Designing a minibinder against a HigB family toxin

The target is a bacterial HigB family toxin from a type II toxin-antitoxin system, and the sequence used may cover just one domain.

Target sequence: MRVISEKTLRTFWERYPTAEKPLQAWLAEVKRAQWASPAQVKTRFPNASIIRDNRLVFDIGGTRFRLVVWINYTHQAIYVKWFGTHAEYDRIDVERVEP

The design is a 72-residue helical minibinder.

Starting sequence: QESPYIAALRFLASMSDQAVFEVFRGGSEEDDEDFAAVMRAKSRGLTSSQEALARRVVRRYGPRIEALARAQ

Backbone model:
Amino acid sequence: MRVISEKTLRTFWERYPTAEKPLQAWLAEVKRAQWASPAQVKTRFPNASIIRDNRLVFDIGGTRFRLVVWINYTHQAIYVKWFGTHAEYDRIDVERVEP
Amino acid sequence: QESPYIAALRFLASMSDQAVFEVFRGGSEEDDEDFAAVMRAKSRGLTSSQEALARRVVRRYGPRIEALARAQ
């Protein structure tokens, strides 16, 4: 799938250096993937959380980090919306991370 | 007093992620970069300082933005 964008992921691990290897591993998986549904995502990432409006939350680096994405299955694109520690994630409203 | 370009960007920012993506769905690196820029502005809140982004978006995608607005 096309990732929008790898530059954005780079900014995340510049802020959180211990996230670099797990984010790079996640990116490699997503670039190879051709997921057609949330169920296919959960087959590969059983701990992913499915949110409304085609949003998903991935666990990154075990339980240390959360990655919020939006997926367009028709166009095979994934937009990287938000990244932070699990503590930061607990303080956001993931359904309202945008306006 | 808001520029018509900022108003168009604010309209996009009020739409769902899916609706916004359809404006930029061309799949080029440039379309992806423009989509990401709009999505960041959407998340951070719009200000008048985004005039350059707004003008670029209207110039490149104006007909699609108008079509989206008419479908509402």

The site is mostly a face of β-strands, carrying the target's R2, I4, W70, N72, A77, Y79 and K81, with H75, E98 and P99 in adjoining loops. The binder meets it with its second and third helices. All structures and binding changes here come from computational prediction, with nothing measured in the lab.

Each mutant is built on, and compared with, the best design so far, called the parent sequence. Mutations always refer to the binder.

1. Due to D32F, the predicted interaction is severely undermined. In the parent, D32 on helix 3 lies against the target's R2 and I4 and forms a salt bridge with R2. The mutant has no reliable docked structure. Phenylalanine removes the negative charge and adds a bulky ring, and either could be responsible. D32 stays.

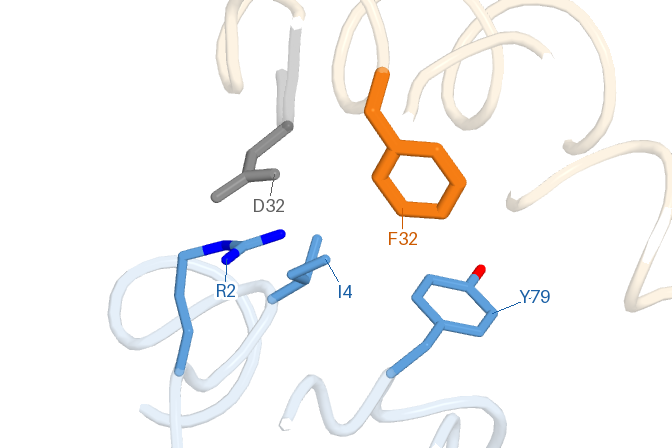
D32F overlaid on the parent's pose near target R2, I4 and Y79, with the old side chain gray, the new one orange and target residues blue. The close-ups each come from a single predicted structure, whose polar contacts are dashed; the text counts only contacts that most of the models share.

2. M39F scores as a large loss in predicted binding. The binder's M39, also on helix 3, rests on the target's Y79, and with phenylalanine there the complex cannot be modelled with confidence. Two aromatic rings can stack well, but this spot may lack room for a rigid ring in place of a flexible chain.

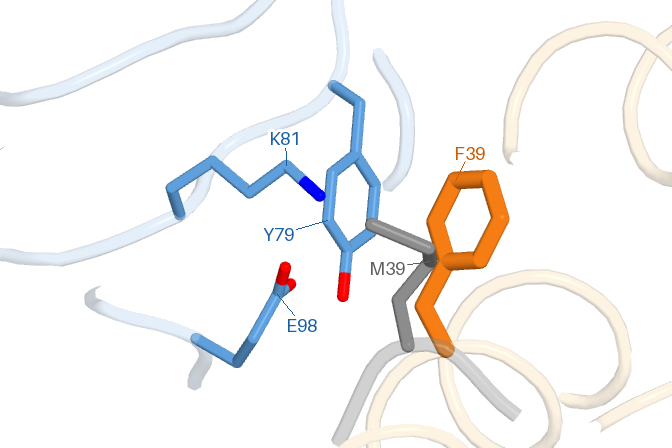
M39F beside target Y79, K81 and E98.

3. F21L+S43G weakens predicted affinity for the target. F21 on helix 2 spans the target's W70, N72, H75 and A77, and the smaller leucine no longer reaches A77. On helix 3, S43 grazes the target's P99, while glycine grazes E98 instead. The binder's R44 gains a hydrogen bond to the P99 backbone, but its Q18 comes off W70. Poorer filling at 21 and a helix loosened by glycine are both plausible causes, and this mutant cannot separate them.

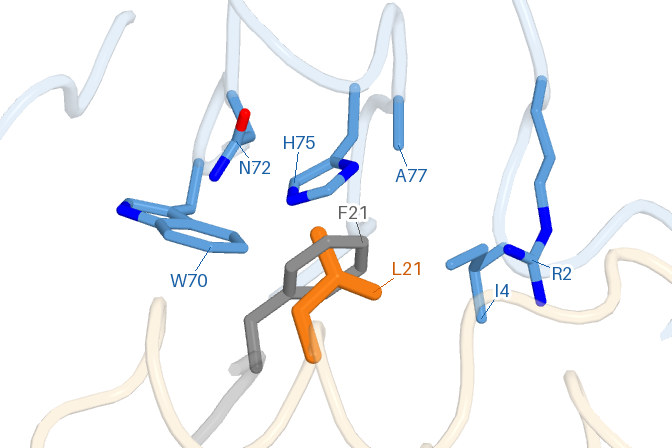
F21L among target W70, N72, H75 and A77.

4. With A36E, the binder is predicted to rank above the parent sequence. Alanine on helix 3 hardly reaches the target's I4 and Y79. Glutamate extends along I4 and S5 and hydrogen bonds to S5 and T8, whose hydroxyl groups are natural partners for a carboxylate. Further along, the binder's S43 settles against E98 and hydrogen bonds to the P99 backbone. The longer side chain appears to use a polar patch that alanine leaves vacant. A36E is carried forward into the parent sequence.

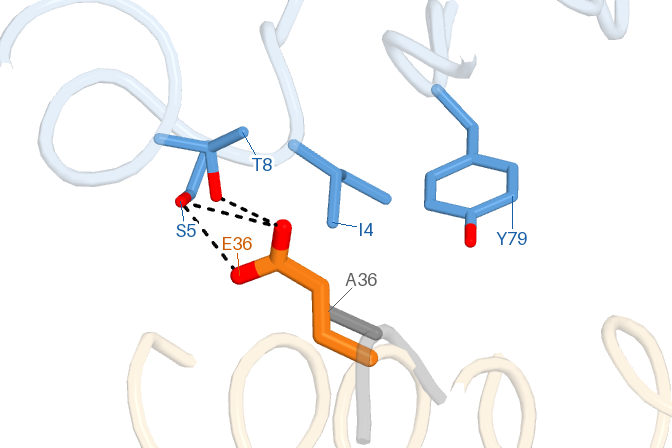
A36E next to target I4, S5, T8 and Y79.

5. The E36P+R44N change seems to hurt predicted binding badly. The parent's E36 bonds to the target's S5 and T8, whereas R44, later in helix 3, only brushes P99. No dependable pose emerges for the mutant. Proline is the likelier cause, since it cannot make those bonds and tends to break helices, but R44N is not tested alone.

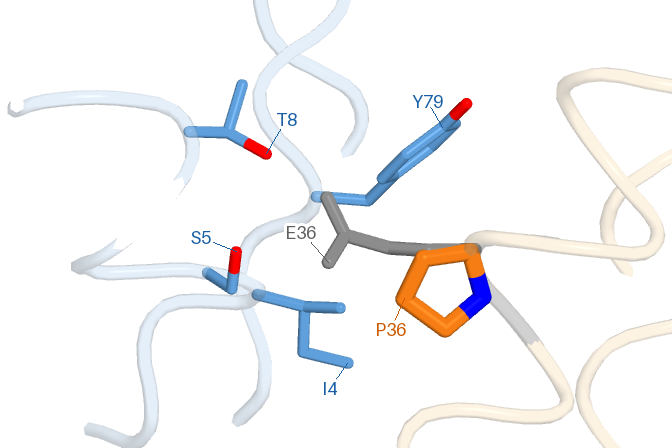
E36P overlaid on the parent's pose near target I4, S5, T8 and Y79.

6. The E22V mutant and the parent are predicted to bind about equally. E22 on helix 2 hydrogen bonds to the target's H75, which valine only skims. A salt bridge also appears between the binder's E33 and the target's K7. Either the H75 bond is worth little or the new pairing offsets it. The parent keeps E22.

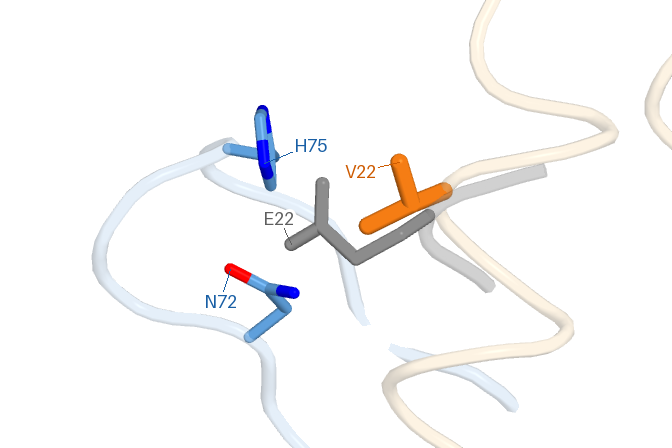
E22V beside target N72 and H75.

7. Under G27D+M39I, the modelled interaction is greatly weakened. G27 sits in the loop between helices 2 and 3, just within reach of the target's R2, and M39 leans on Y79. Aspartate could in principle pair with R2, but the mutant cannot be placed confidently on the target. The loop may need glycine's flexibility, or the β-branched isoleucine may fit poorly against Y79.

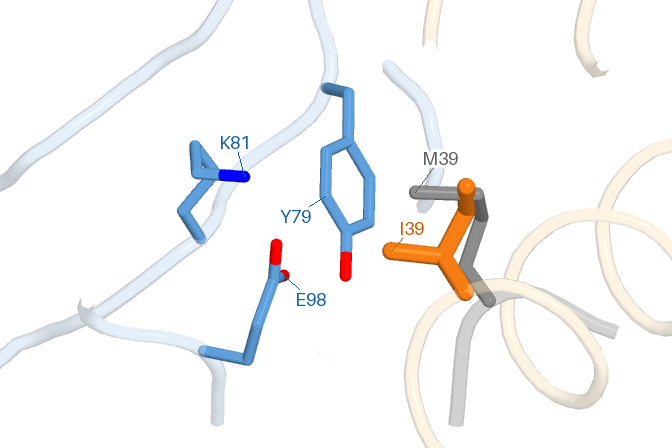
M39I beside target Y79, K81 and E98.

8. The verdict on G27W is a loss in predicted binding. Where the loop glycine scarcely meets the target's R2, tryptophan lies against it, and both W27 and the binder's S28 make backbone hydrogen bonds to it. The E33 salt bridge to the target's K7 also forms. However, the binder's D32 stops packing against R2, and its R25 leaves H75. The new contacts seem to displace more useful ones.

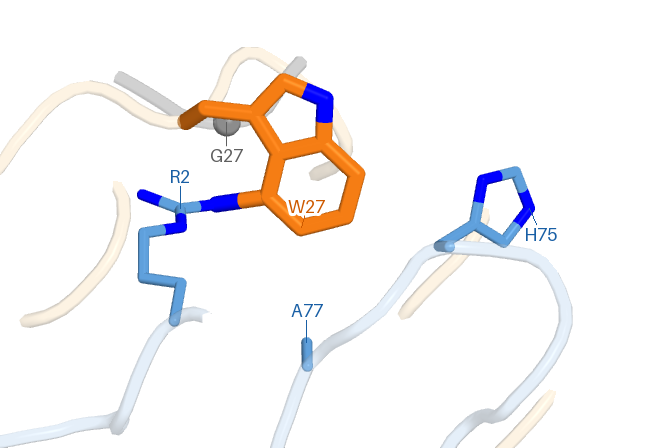
G27W near target R2, H75 and A77.

9. I6E leaves predicted affinity about as it is. This position on helix 1 makes no lasting contact with the target as either isoleucine or glutamate, which probably explains the tolerance. The binder's E36 picks up a hydrogen bond to the target's S5 backbone, with no evident benefit. The mutation is not kept.

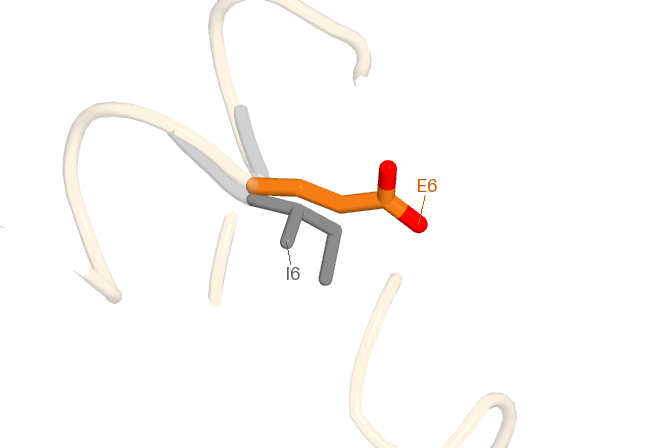
I6E, with no target residue close enough to be drawn.

10. With F35N+M39Y, the binder is expected to rank far below the parent. F35 on helix 3 covers the target's I4 and Y79, and M39 meets Y79 one turn later. The mutant yields no trustworthy complex. Asparagine takes away a hydrophobic cover, while tyrosine puts a ring where phenylalanine alone is already poorly tolerated, so either may be enough.

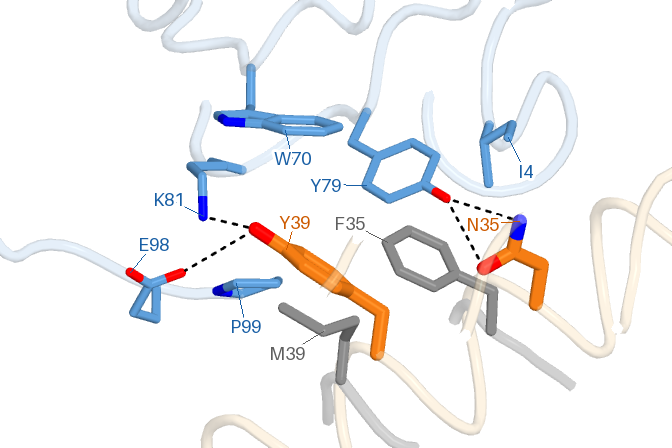
F35N+M39Y near target I4, W70, Y79 and K81.

11. The F21Y change appears to hurt modelled binding. Tyrosine keeps phenylalanine's contacts with the target's W70, N72, H75 and A77. The binder even gains a salt bridge from D17 to R55 and packing from E36 to Y79, so the contacts do not explain the loss. One possibility is that the added hydroxyl is partly buried without a partner.

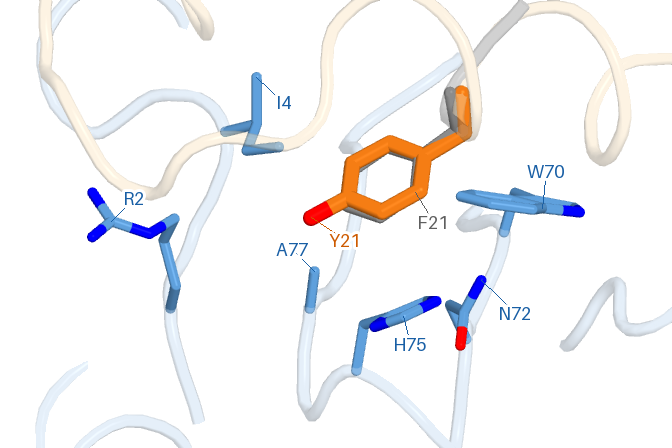
F21Y among target W70, N72, H75 and A77.

12. Set against the parent, Q18K is predicted to bind about the same. In the current parent, Q18 on helix 2 rests on the target's W70 and hydrogen bonds to N72. Lysine loses the bond and keeps only a glancing contact with W70, which suggests that this position contributes little. Q18 remains.

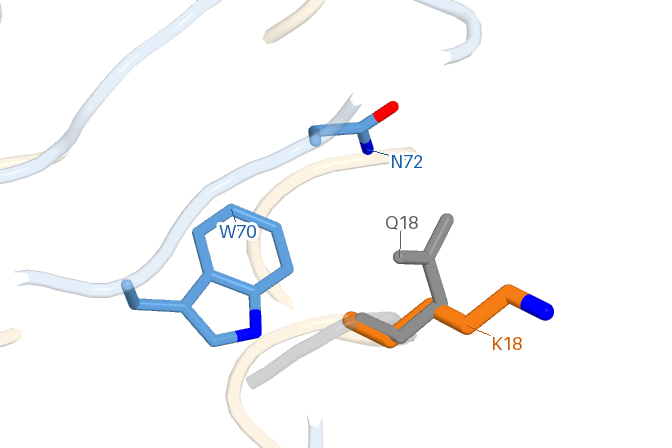
Q18K beside target W70 and N72.

13. Because of D32S, the predicted interaction is sharply undermined. Serine cannot reproduce aspartate's salt bridge to the target's R2, and no credible pose is found. With a small polar residue faring as badly as phenylalanine, bulk alone cannot account for the sensitivity here. The carboxylate, or its reach toward R2, is probably what matters.

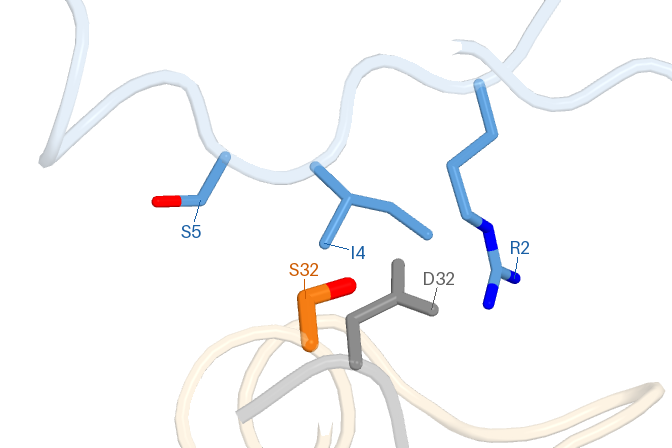
D32S near target R2, I4 and S5.

14. Q18L+E36K comes out as a loss in predicted binding. Leucine gives up glutamine's hydrogen bond to the target's N72 and makes only slight contact with it and W70. Lysine, like glutamate, lies along I4 and S5 and bonds to S5 and T8. Elsewhere, the binder's D32 loses its packing on R2, and S43 loses its bond to the P99 backbone. Since Q18K is tolerated, suspicion falls on the charge reversal near the target's basic N-terminal region, though neither mutation is isolated.

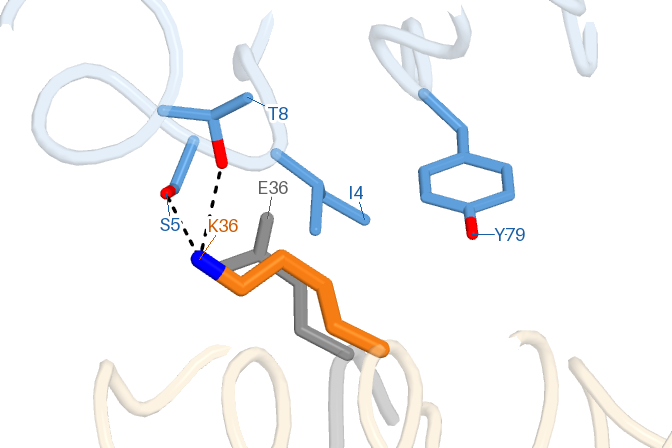
E36K next to target I4, S5, T8 and Y79.

15. Q18W+D32N lowers predicted affinity for the target. Tryptophan lies on the target's W70 and N72 but lacks glutamine's hydrogen bond. Asparagine stays against I4 and trades the R2 salt bridge for hydrogen bonds to R2 and the V3 backbone. The binder's F24 gains a backbone bond to R2 and its R40 meets P99, but D17 slips off W70, R25 leaves H75, and E29 approaches the target's like-charged E6. Asparagine's resemblance to aspartate may be why a pose survives, although the loss cannot be assigned to either mutation.

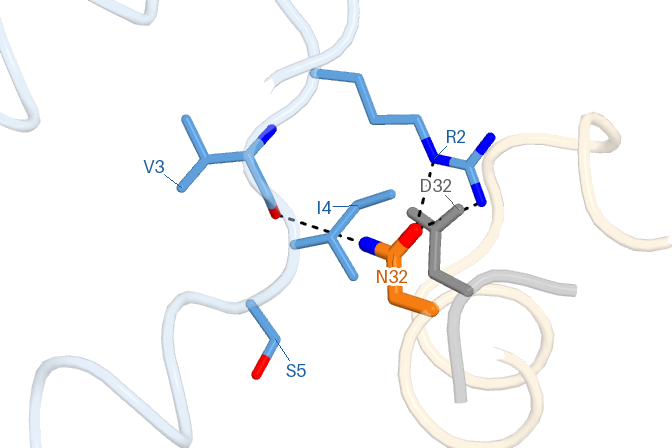
D32N near target R2, V3, I4 and S5.

16. With D17Y+M39W, the binder falls far below the parent in predicted binding. D17 on helix 2 rests on the target's W70 and forms a salt bridge with K81, while sitting near the like-charged E98. Tyrosine would relieve that repulsion but forfeit the bridge, and tryptophan brings a still larger ring to M39's place beside Y79. The mutant's docking is too uncertain to interpret. Given M39F, tryptophan could explain the result alone, so little is learned about D17.

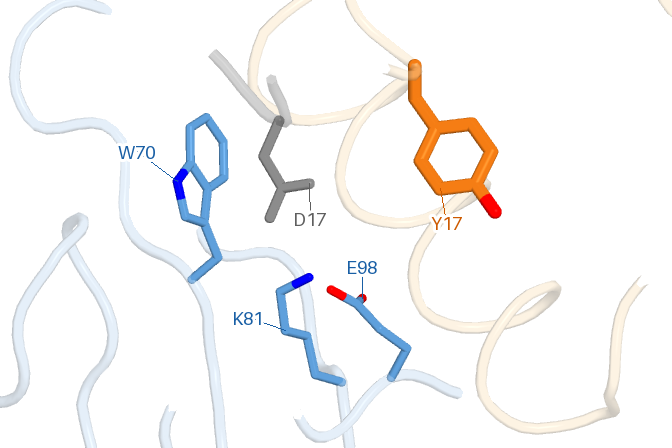
D17Y overlaid on the parent's pose near target W70, K81 and E98.

17. The F35M change looks harmful to predicted binding. Phenylalanine bridges the target's I4 and Y79, whereas methionine holds only I4. The binder's E36 gains contact with Y79 and a bond to the S5 backbone, and E33 pairs with K7, but D32 no longer packs against R2. A broad, flat ring seems to fill this space better than a slender hydrophobic chain.

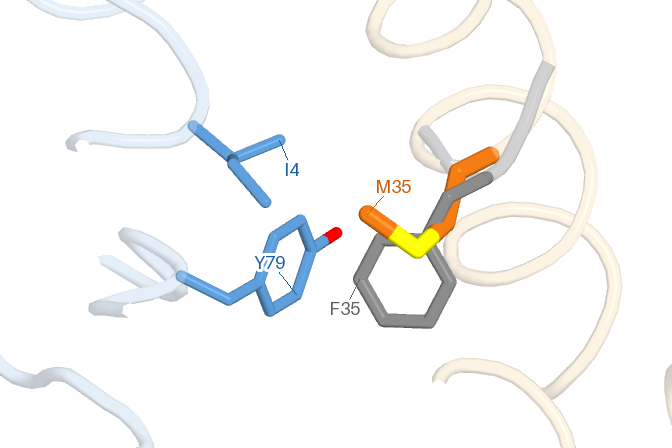
F35M beside target I4 and Y79.

18. Compared with the parent, D34R+M39Q is predicted to bind tighter. Position 34 on helix 3 has no persistent target contact before or after, and glutamine lies on the target's Y79 as methionine does. The binder gains a salt bridge from D17 to R55, along with packing of E36 on Y79 and K42 on E98, while E22 loses its bond to H75. Glutamine is slim and flexible like methionine, and its amide may better suit the nearby K81 and E98 of the target. Arginine may act indirectly, by easing repulsion in an acidic stretch of the binder. Neither can be credited alone, and both are carried forward.

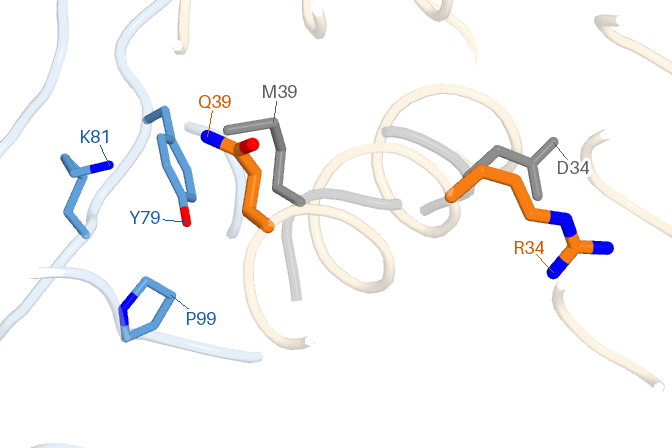
D34R+M39Q with target Y79, K81 and P99.

The best design overall is the starting sequence with D34R+A36E+M39Q. It has a confidently modelled interface and is predicted to bind far better than the start.

Final sequence: QESPYIAALRFLASMSDQAVFEVFRGGSEEDDERFEAVQRAKSRGLTSSQEALARRVVRRYGPRIEALARAQ

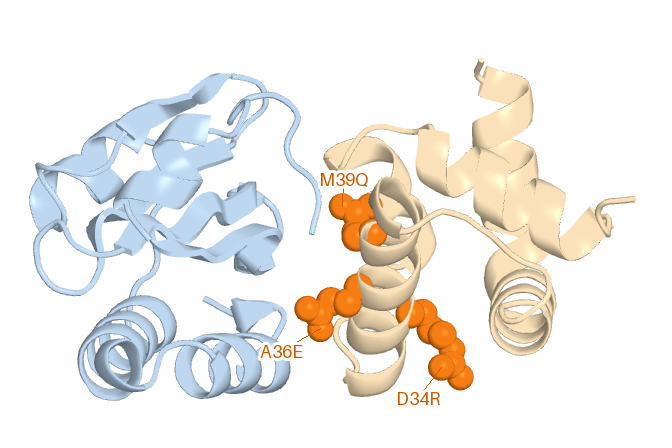
The whole final complex, with the target pale blue, the binder pale orange and the side chains that differ from the start as orange spheres.

For this target, the predictions favor two phenylalanines flanked by well-placed acidic residues. The binder's F21 covers the target's W70, N72, H75 and A77, and its F35 spans I4 and Y79. Aspartate at 32 pairs with R2, and glutamate at 36 reaches S5 and T8. Position 39 does best with a slim, flexible side chain against Y79, either methionine or glutamine, the latter tested only alongside R34. D17 pairs with the target's R55 and K81, and the binder's K42 and S43 meet the E98 and P99 end of the site, though no single mutation tests their worth. Binder positions 6, 18 and 22 each tolerate a substitution and look like the places with most freedom.

The predictions argue against losing the charge at 32, adding a ring at 39, putting tryptophan in the loop at 27, or trading F21 or F35 for even a near relative. Proline or lysine at 36 and isoleucine at 39 are also suspect, on the weaker evidence of double mutants. Extra contacts are no assurance of better predicted binding, particularly when they disturb the packing of the binder's D32 against the target's R2.